Designing a minibinder for a bacterial PTS sugar transporter subunit IIA

The target is subunit IIA of a bacterial PTS sugar transporter: MLLSELLKADSIHLDLTSTDKQSLFQDALQRLHARGHVSEPATVLLDLEVRENIMSTGIGQGVAIPHAQSEGVPATHLSLWRPRKPVEFEAMDEQPVDLIFMILGPRGIGNEHVKILAKISRLLHGSEFRERLRRAASPAEILATIRDFEAR

The starting minibinder: EDYLEFDDIELYEFDDDDDVVFLLQGEDEDGTEYVLIAFPGFDLFAIANSGGFAIFFRPVEDNLTIEEWEELALEIFENADEYFKEFNKLLLEQ

In silico complex, binder last:
């Protein structure tokens, strides 16, 4: 399974105006709810916050991978969020975050999150991929970039 | 002690100045699948499992050699269930 097949254009959001982590999660979950990927946004927000508050998912270099299992998530879903301005995430390198890969899944045993994480790690390996995502003008260009790097 | 059996070790080696991505996959004695993923450009491992799927990020020292990454990866992976027990305890305290 390719990451470019899992991540859909309607799950790529480049214009997020949120200025902090909490408002970013709220805005993201409202948009995912409107598109049918989240059935219970308040429940998912709580589950996301519980995980995030234990240890930030800001892994450095402007990247965060917030994630949760929740009864409000009917199926495993990957979304990409790029705020207009970098957002404070309490990241491991103390830098703000402008590339957010959100991984949501239903409760229960499964390995889809693991497969998504492995694919993300391979693409995030080099700075060129991250810089291309930052410069992309549209969700279509994001997907084209992902396809280009997966073929390498 | 809890003992993890390994299915694969995948190493991605790149030209000069490229990072290496490791992917270790295995099971514990209860059949829970674990995956350890190196993020060398970020100086960390991500640890995930099929049973609870909180992704645990474990920082490592910078400037490790490939051999040191491999040795540390095996050590972390052999104790993967301990990381999730500690992590789940912290989740319950929220």
């Amino acid at each position: 399974m390719l990451l470019s097949e899992l991540l859909k254009a309607d799950s790529i959001h480049l214009d997020l105006t949120s200025t902090d982590k909490q408002s970013l999660f709220q805005d993201a979950l409202q948009r995912l709810h409107a598109r049918g990927h989240v059935s219970e946004p308040a429940t998912v927000l709580l589950d996301l916050e519980v995980r995030e508050n234990i240890m930030s998912t800001g892994i450095g270099q402007g990247v965060a991978i917030p994630h949760a299992q929740s009864e409000g998530v009917p199926a495993t879903h990957l979304s990409l969020w790029r705020p207009r301005k970098p957002v404070e995430f309490e990241a491991m390198d103390e830098q703000p975050v402008d590339l957010i890969f959100m991984i949501l899944g239903p409760r229960g045993i499964g390995n889809e999150h693991v497969k998504i994480l492995a694919k993300i790690s391979r693409l995030l390996h080099g700075s060129e991929f991250r810089e291309r995502l930052r410069r992309a003008a549209s969700p279509a260009e994001i997907l084209a970039t992902i396809r280009d790097f997966e073929a390498r | 002690e809890d003992y993890l059996e390994f299915d694969d070790i995948e190493l991605y080696e790149f030209d000069d100045d490229d990072d290496v991505v490791f992917l270790l996959q295995g099971e514990d004695e209860d059949g829970t699948e674990y995956v350890l993923i190196a993020f060398p450009g970020f100086d960390l491992f991500a640890i995930a499992n099929s049973g609870g799927f909180a992704i645990f990020f474990r920082p490592v020292e910078d400037n490790l050699t490939i051999e040191e990454w491999e040795e540390l990866a095996l050590e972390i992976f052999e104790n993967a269930d301990e990381y999730f027990k500690e992590f789940n305890k912290l989740l319950l305290e929220q």

All structures here are models, and every effect on binding is a prediction drawn from them rather than a measurement.

The binder's Ile55 lies against the target's His67 and Leu117, with backbone hydrogen bonds to Arg51 and His67, while binder Leu90 rests on target Ile54. Does I55M+L90I make predicted binding tighter, looser or the same? Looser. Ile90 still meets Ile54, but the new methionine trades all of the old contacts for the target's Met55. That loss is a plausible cause, though the two mutations are not tested apart. The starting design remains the current lead.

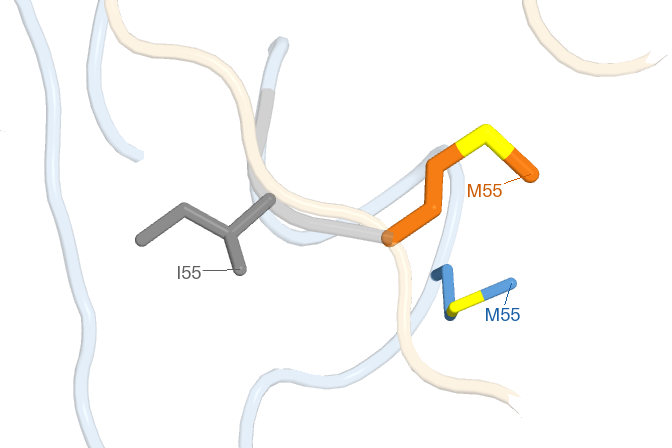
I55M beside target Met55, with the old binder laid onto the new pose, the old side chain gray, the new one orange and target residues blue. Only one of the repeated predictions is pictured each time, with dashes for its possible hydrogen bonds; the text goes by what most predictions agree on, which may be fewer bonds.

What is L23Q likely to do to binding, given that the binder's Leu23, in the second strand, has no steady target contact? Likely nothing. The glutamine grazes target Ala118, and binder Arg58 gains a hydrogen bond to the backbone of target Met92. Position 23 seems peripheral enough to tolerate a polar side chain, and the mutation is not kept.

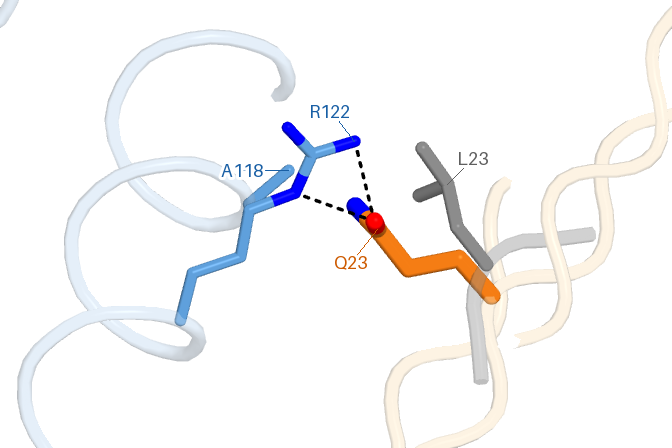
L23Q with target Ala118 and Arg122.

True or false: L90K, replacing the binder's helix leucine that rests on target Ile54, raises predicted affinity. True, and this mutant becomes the current lead. Lysine keeps the Ile54 contact. Its long hydrocarbon stem can probably do the leucine's job while the charged tip reaches water, and a positive charge may also suit this very acidic binder.

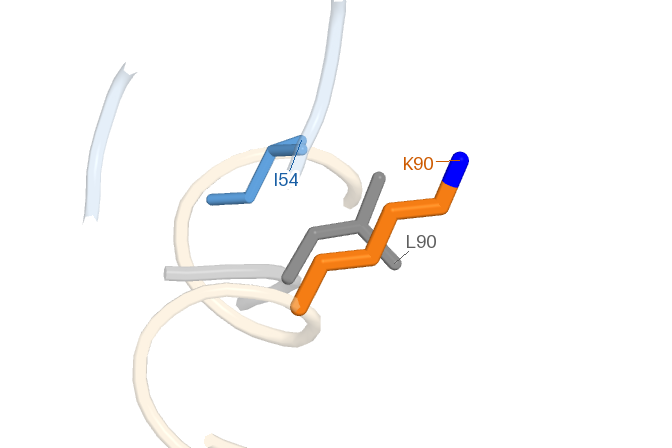
L90K with target Ile54.

Is K90E, which reverses the charge of that same lysine on target Ile54, predicted to outperform the current lead? No, it underperforms. Glutamate only brushes Ile54. Its shorter stem offers less nonpolar surface and brings the charge closer to the isoleucine, which may explain the drop. Lys90 stays.

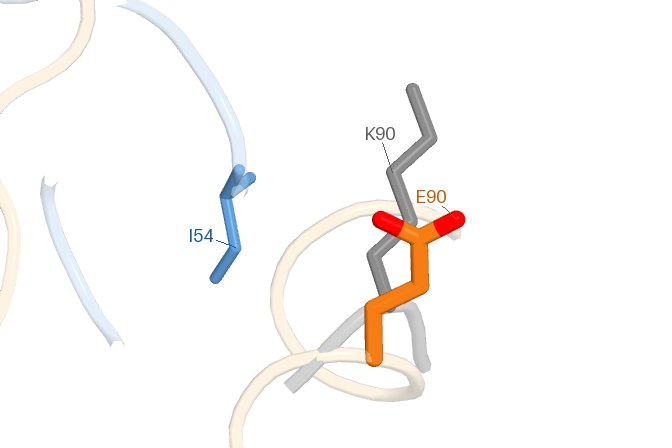
K90E with target Ile54.

Next along the binder's helix, Leu91 covers the target's Val50 and Ile54. What is the computed verdict on L91I: tighter, looser or unchanged? Looser. Isoleucine reaches both partners, but elsewhere binder Phe39 loses target Ile65 and Leu117, while binder Val21 picks up His125. Branching close to the backbone suits a helix less well and may nudge the fit across the interface.

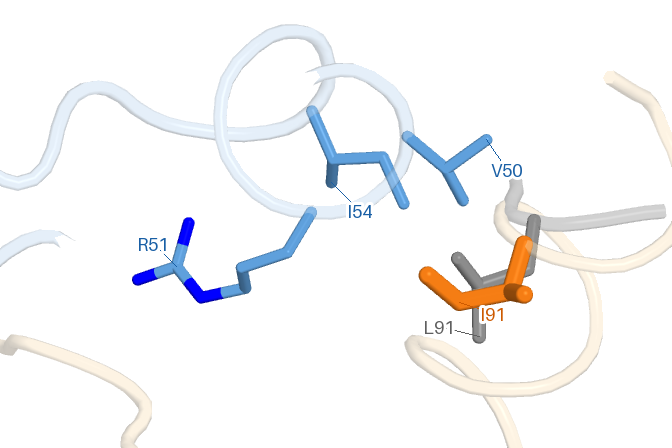
L91I with target Val50, Arg51 and Ile54.

How is L91N, at the same binder leucine over target Val50 and Ile54, likely to affect binding? It likely diminishes it. Asparagine just skims Val50, the binder shifts on the target, and binder Phe56 and Gln94 lose target Met92 and Val50, respectively. A short polar amide seems a poor cover for this nonpolar patch. Leu91 is retained.

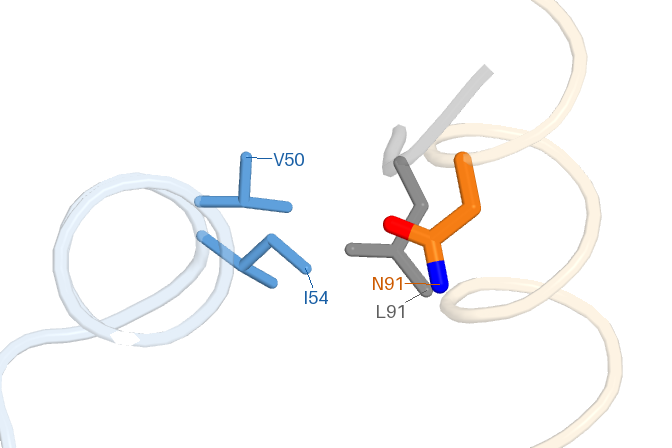
L91N with target Val50 and Ile54.

The binder's Glu10 has no steady target contact, whereas its Phe39, in the third strand, sits against target Ile59, Ile65, Leu117 and Ser121. True or false: E10D+F39D boosts modeled affinity. True, and both mutations enter the current lead. Asp10 stays clear of the target, while Asp39 leaves the hydrophobic patch to hydrogen-bond with target His125. Binder Phe56 gains Leu117, Ile37 gains Ser121 and Val21 gains His125, although Gly41 loses its hydrogen bond to Gln61. A polar anchor combined with repacking could explain the gain, but neither mutation is isolated.

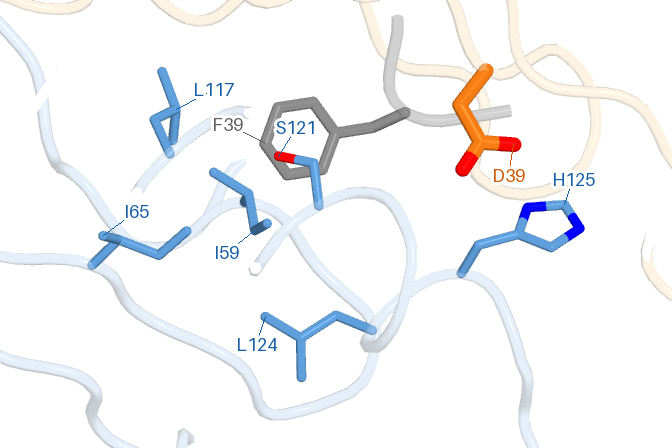
F39D with target Ile59, Ile65, Leu117, Ser121, Leu124 and His125.

In the current lead, binder Phe57, in the fifth strand, has only a glancing contact with target Met92. Is the F57Y mutant expected to bind better? No, it is expected to bind worse. Tyrosine brushes the target's Met55 and Met92, while binder Gly52 loses a backbone hydrogen bond to His113 and binder Arg58 leaves Asp93. The added hydroxyl finds no partner on the target and may disturb the nearby loops.

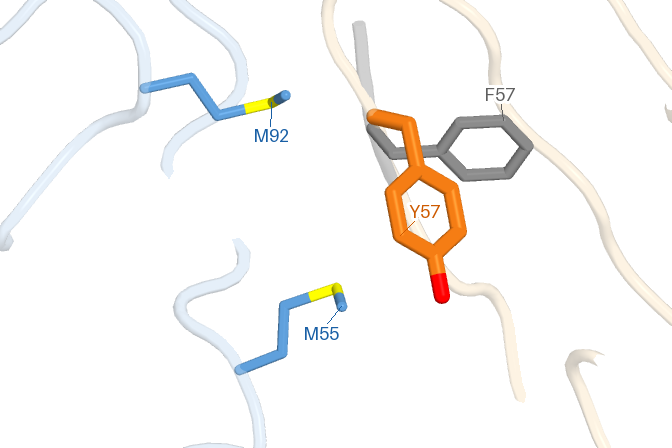
F57Y with target Met55 and Met92.

Leu74, in the binder's helix, makes no steady contact with the target. Is predicted binding tighter, looser or the same with L74I? Tighter, so this mutant becomes the current lead. Isoleucine has no steady contact either, and binder Phe14 even loses target Arg122. The contacts do not explain the gain, which might come from packing within the binder.

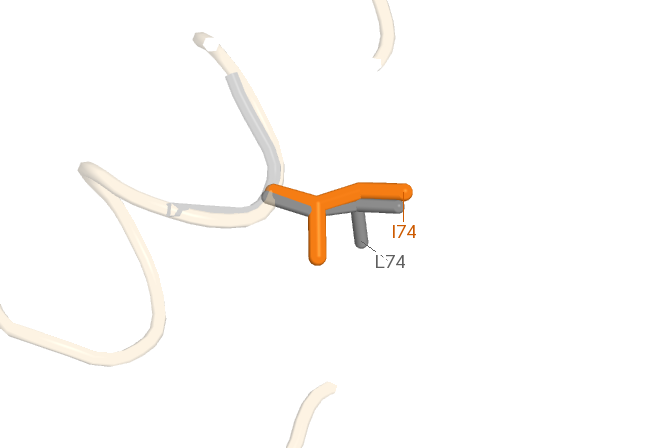
L74I, with no target residue close enough to be drawn.

The binder's Tyr12 and Val21, in its first two strands, lean on target Arg122 and His125, respectively. What is Y12E+V21F likely to do to binding? Likely nothing, and the pair is not kept. Glu12 forms a salt bridge with Arg122, and the larger Phe21 spreads over target Ser121, Arg122 and His125. Either these contacts add little, or one mutation offsets the other.

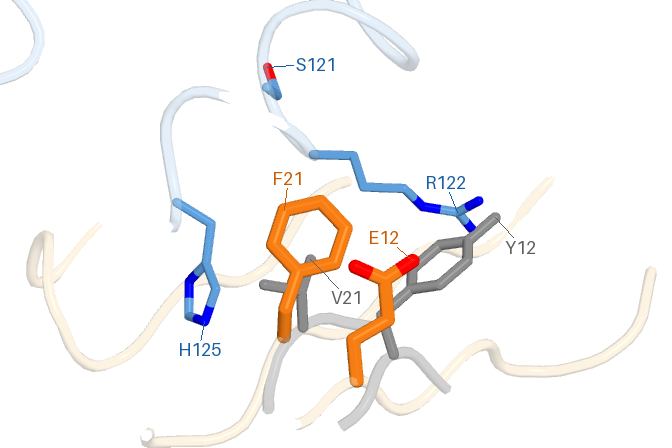
V21F and Y12E with target Ser121, Arg122 and His125.

Binder Asp19, in a loop, both touches and hydrogen-bonds to target His125, while binder Tyr12 lies on Arg122. True or false: Y12E+D19T increases predicted affinity. False, it goes down. Thr19 keeps the hydrogen bond and Glu12 makes its salt bridge, but neither packs against its partner, and binder Phe56 loses target Ile65 and Leu117. Thinner packing may be responsible, though this mutant cannot show which mutation matters.

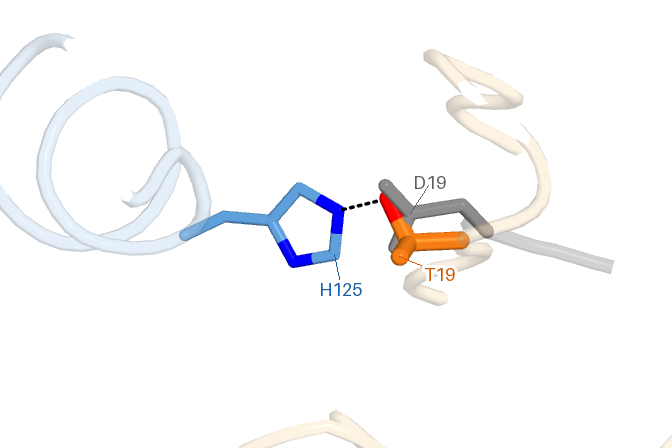
D19T with target His125.

The binder's Leu44, in the fourth strand, nestles against target Ile59 and Met92, and its loop residue Phe53 lies on target Arg51. Is L44N+F53N predicted to beat the current lead? No, it falls short. Asn44 retains Met92 but swaps packing on Ile59 for a hydrogen bond to that residue's backbone, and Asn53 only grazes Arg51 and His67. Both mutations remove nonpolar surface, which the new bond apparently cannot replace.

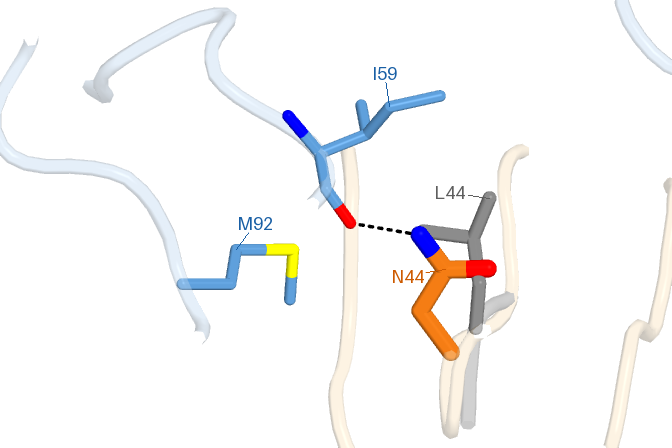
L44N with target Ile59 and Met92.

What is the modeled verdict on L44N alone, replacing the binder leucine between target Ile59 and Met92: tighter, looser or the same? Much looser. The hydrogen bond to the Ile59 backbone forms again, but binder Ile37, Phe56 and Arg58 lose target Leu117, Ile65 and Asp93, respectively. Burying an amide here probably costs more than one bond repays. The double mutant suffers less, so F53N may soften the loss, for reasons the contacts leave unclear.

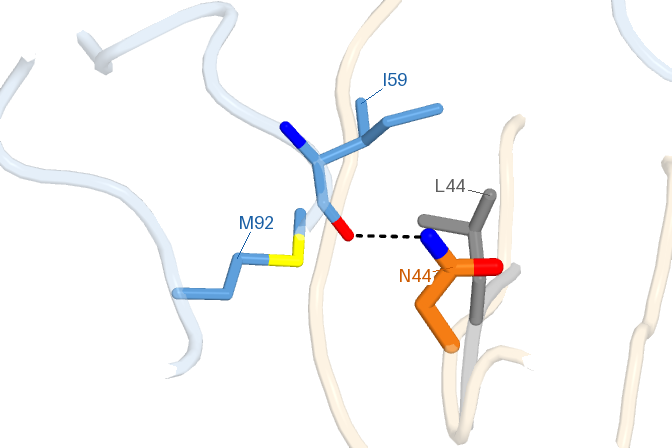
L44N with target Ile59 and Met92.

In the current lead, the binder's Ile55 touches the target's Met55, and binder Glu68, in the helix, has no steady target contact. What is the likely effect of I55L+E68D on binding? It likely weakens it. Leu55 keeps Met55 and Asp68 stays off the target, but binder Ile37 moves from Leu117 to Ala118 and binder Phe42 from His125 to Leu124. Leucine favors strands less than isoleucine, and aspartate favors helices less than glutamate, so either could be the cause.

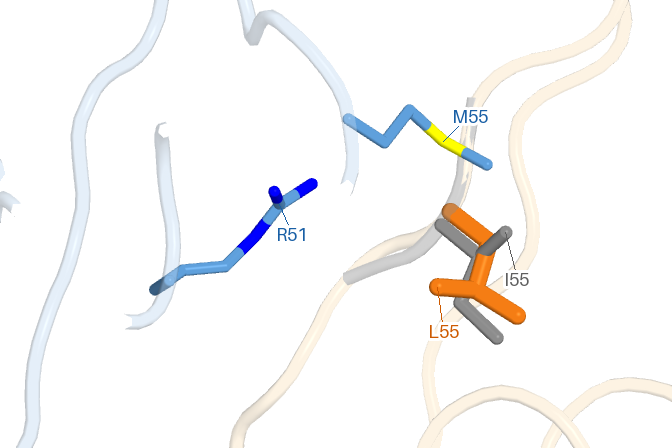
I55L with target Arg51 and Met55.

Gly52, in a binder loop, lightly touches target Gln69, Asn111 and His113. True or false: G52D lifts computed affinity. False, it falls sharply. Of those three partners, aspartate skims only Gln69. Glycine permits backbone angles and close approaches that other residues resist, and this loop may depend on that freedom.

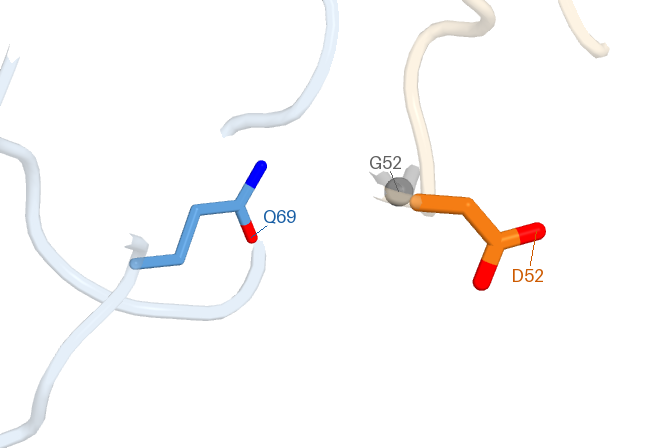
G52D with target Gln69.

Should F14D, replacing the binder's loop phenylalanine that lies against target His125, be expected to outperform the current lead? No, it is predicted to do far worse. Asp14 has no steady target contact, and nearby binder Tyr12 loses Arg122. The ring probably supports this edge of the interface, and another negative charge in an already acidic loop may add repulsion.

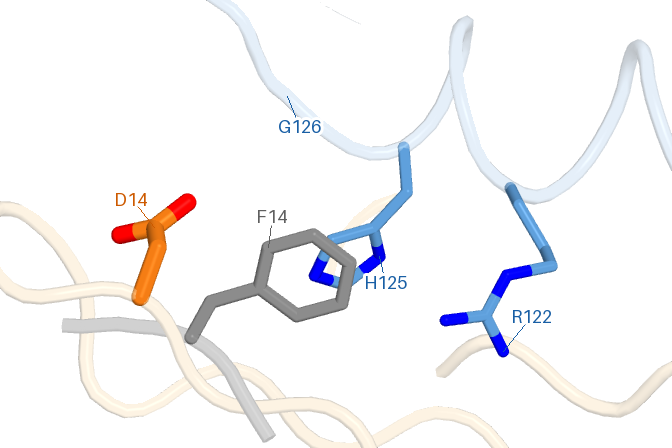
F14D with target Arg122, His125 and Gly126.

Is predicted binding tighter, looser or unchanged when Y12E alone replaces the binder tyrosine lying on target Arg122? Looser. The salt bridge forms, but binder Phe14 moves from His125 to Arg122 and binder Asp19 loses its hydrogen bond to His125. An exposed salt bridge seems worth less here than the ring's packing. Since Y12E+V21F comes out level, Phe21 probably compensates in that mutant.

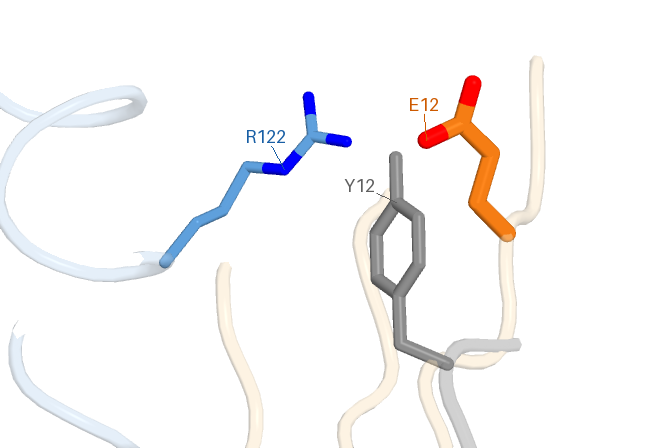
Y12E with target Arg122, the old binder laid onto the new pose.

What is I74E likely to do to binding, when the binder's Ile74 has no steady contact with the target? It likely diminishes it greatly. Glutamate also stays off the target, yet the binder shifts, its Phe14 and Phe42 lose target His125, and its Ile37 loses Leu117. Position 74 may help hold the binder's helix against its sheet, where leucine or isoleucine would fit and a charge would be disruptive.

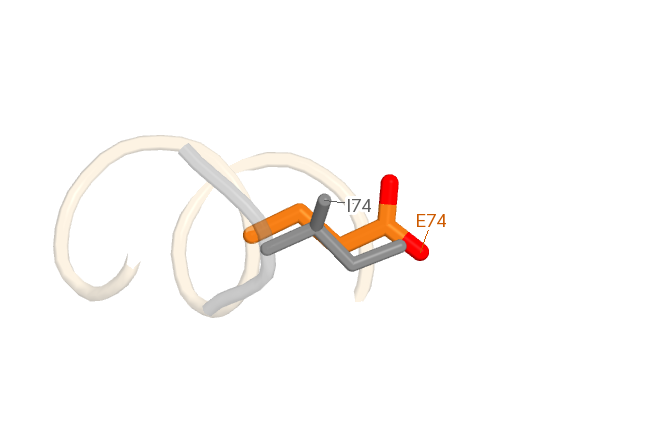
I74E, with no target residue near enough to be drawn.

The best design overall carries E10D+F39D+L74I+L90K. It is predicted to bind far better than the starting design, and its interface is modeled with confidence.

Its sequence: EDYLEFDDIDLYEFDDDDDVVFLLQGEDEDGTEYVLIADPGFDLFAIANSGGFAIFFRPVEDNLTIEEWEELAIEIFENADEYFKEFNKKLLEQ

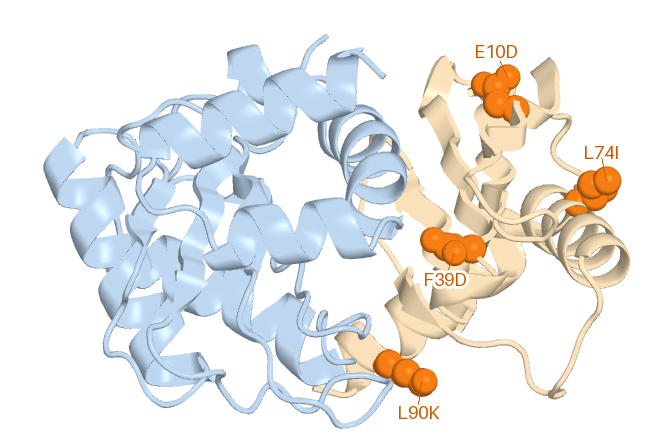
The final complex, with the target pale blue, the binder pale orange and the side chains that differ from the start as orange spheres.

What, then, does this target want from a binder? The predictions favor nonpolar cover for its hydrophobic center: binder Leu44 on target Ile59 and Met92, Phe56 on Ile59, Ile65 and Leu117, Phe42 on the loop from Ile59 to Gln61, and Ile37 on Leu117. Of these, only Leu44 is tested directly. At target Ile54, they favor binder Leu91 and the long stem of Lys90, with Phe87 alongside.

Around target His125 and Arg122, the models favor a mixture: aromatic rings at binder positions 12 and 14 for packing, and aspartates at 19 and 39 for hydrogen bonds, although Asp39 is only tested together with Asp10. They also favor glycine at binder position 52, phenylalanine over tyrosine at 57, and isoleucine at 74, away from the interface.

The predictions argue against asparagine at binder positions 44 and 91, isoleucine at 91, and acidic residues at 14, 52, 74 and 90. Above all, they caution against giving up good packing for a single hydrogen bond or salt bridge unless another residue can make up the lost contact.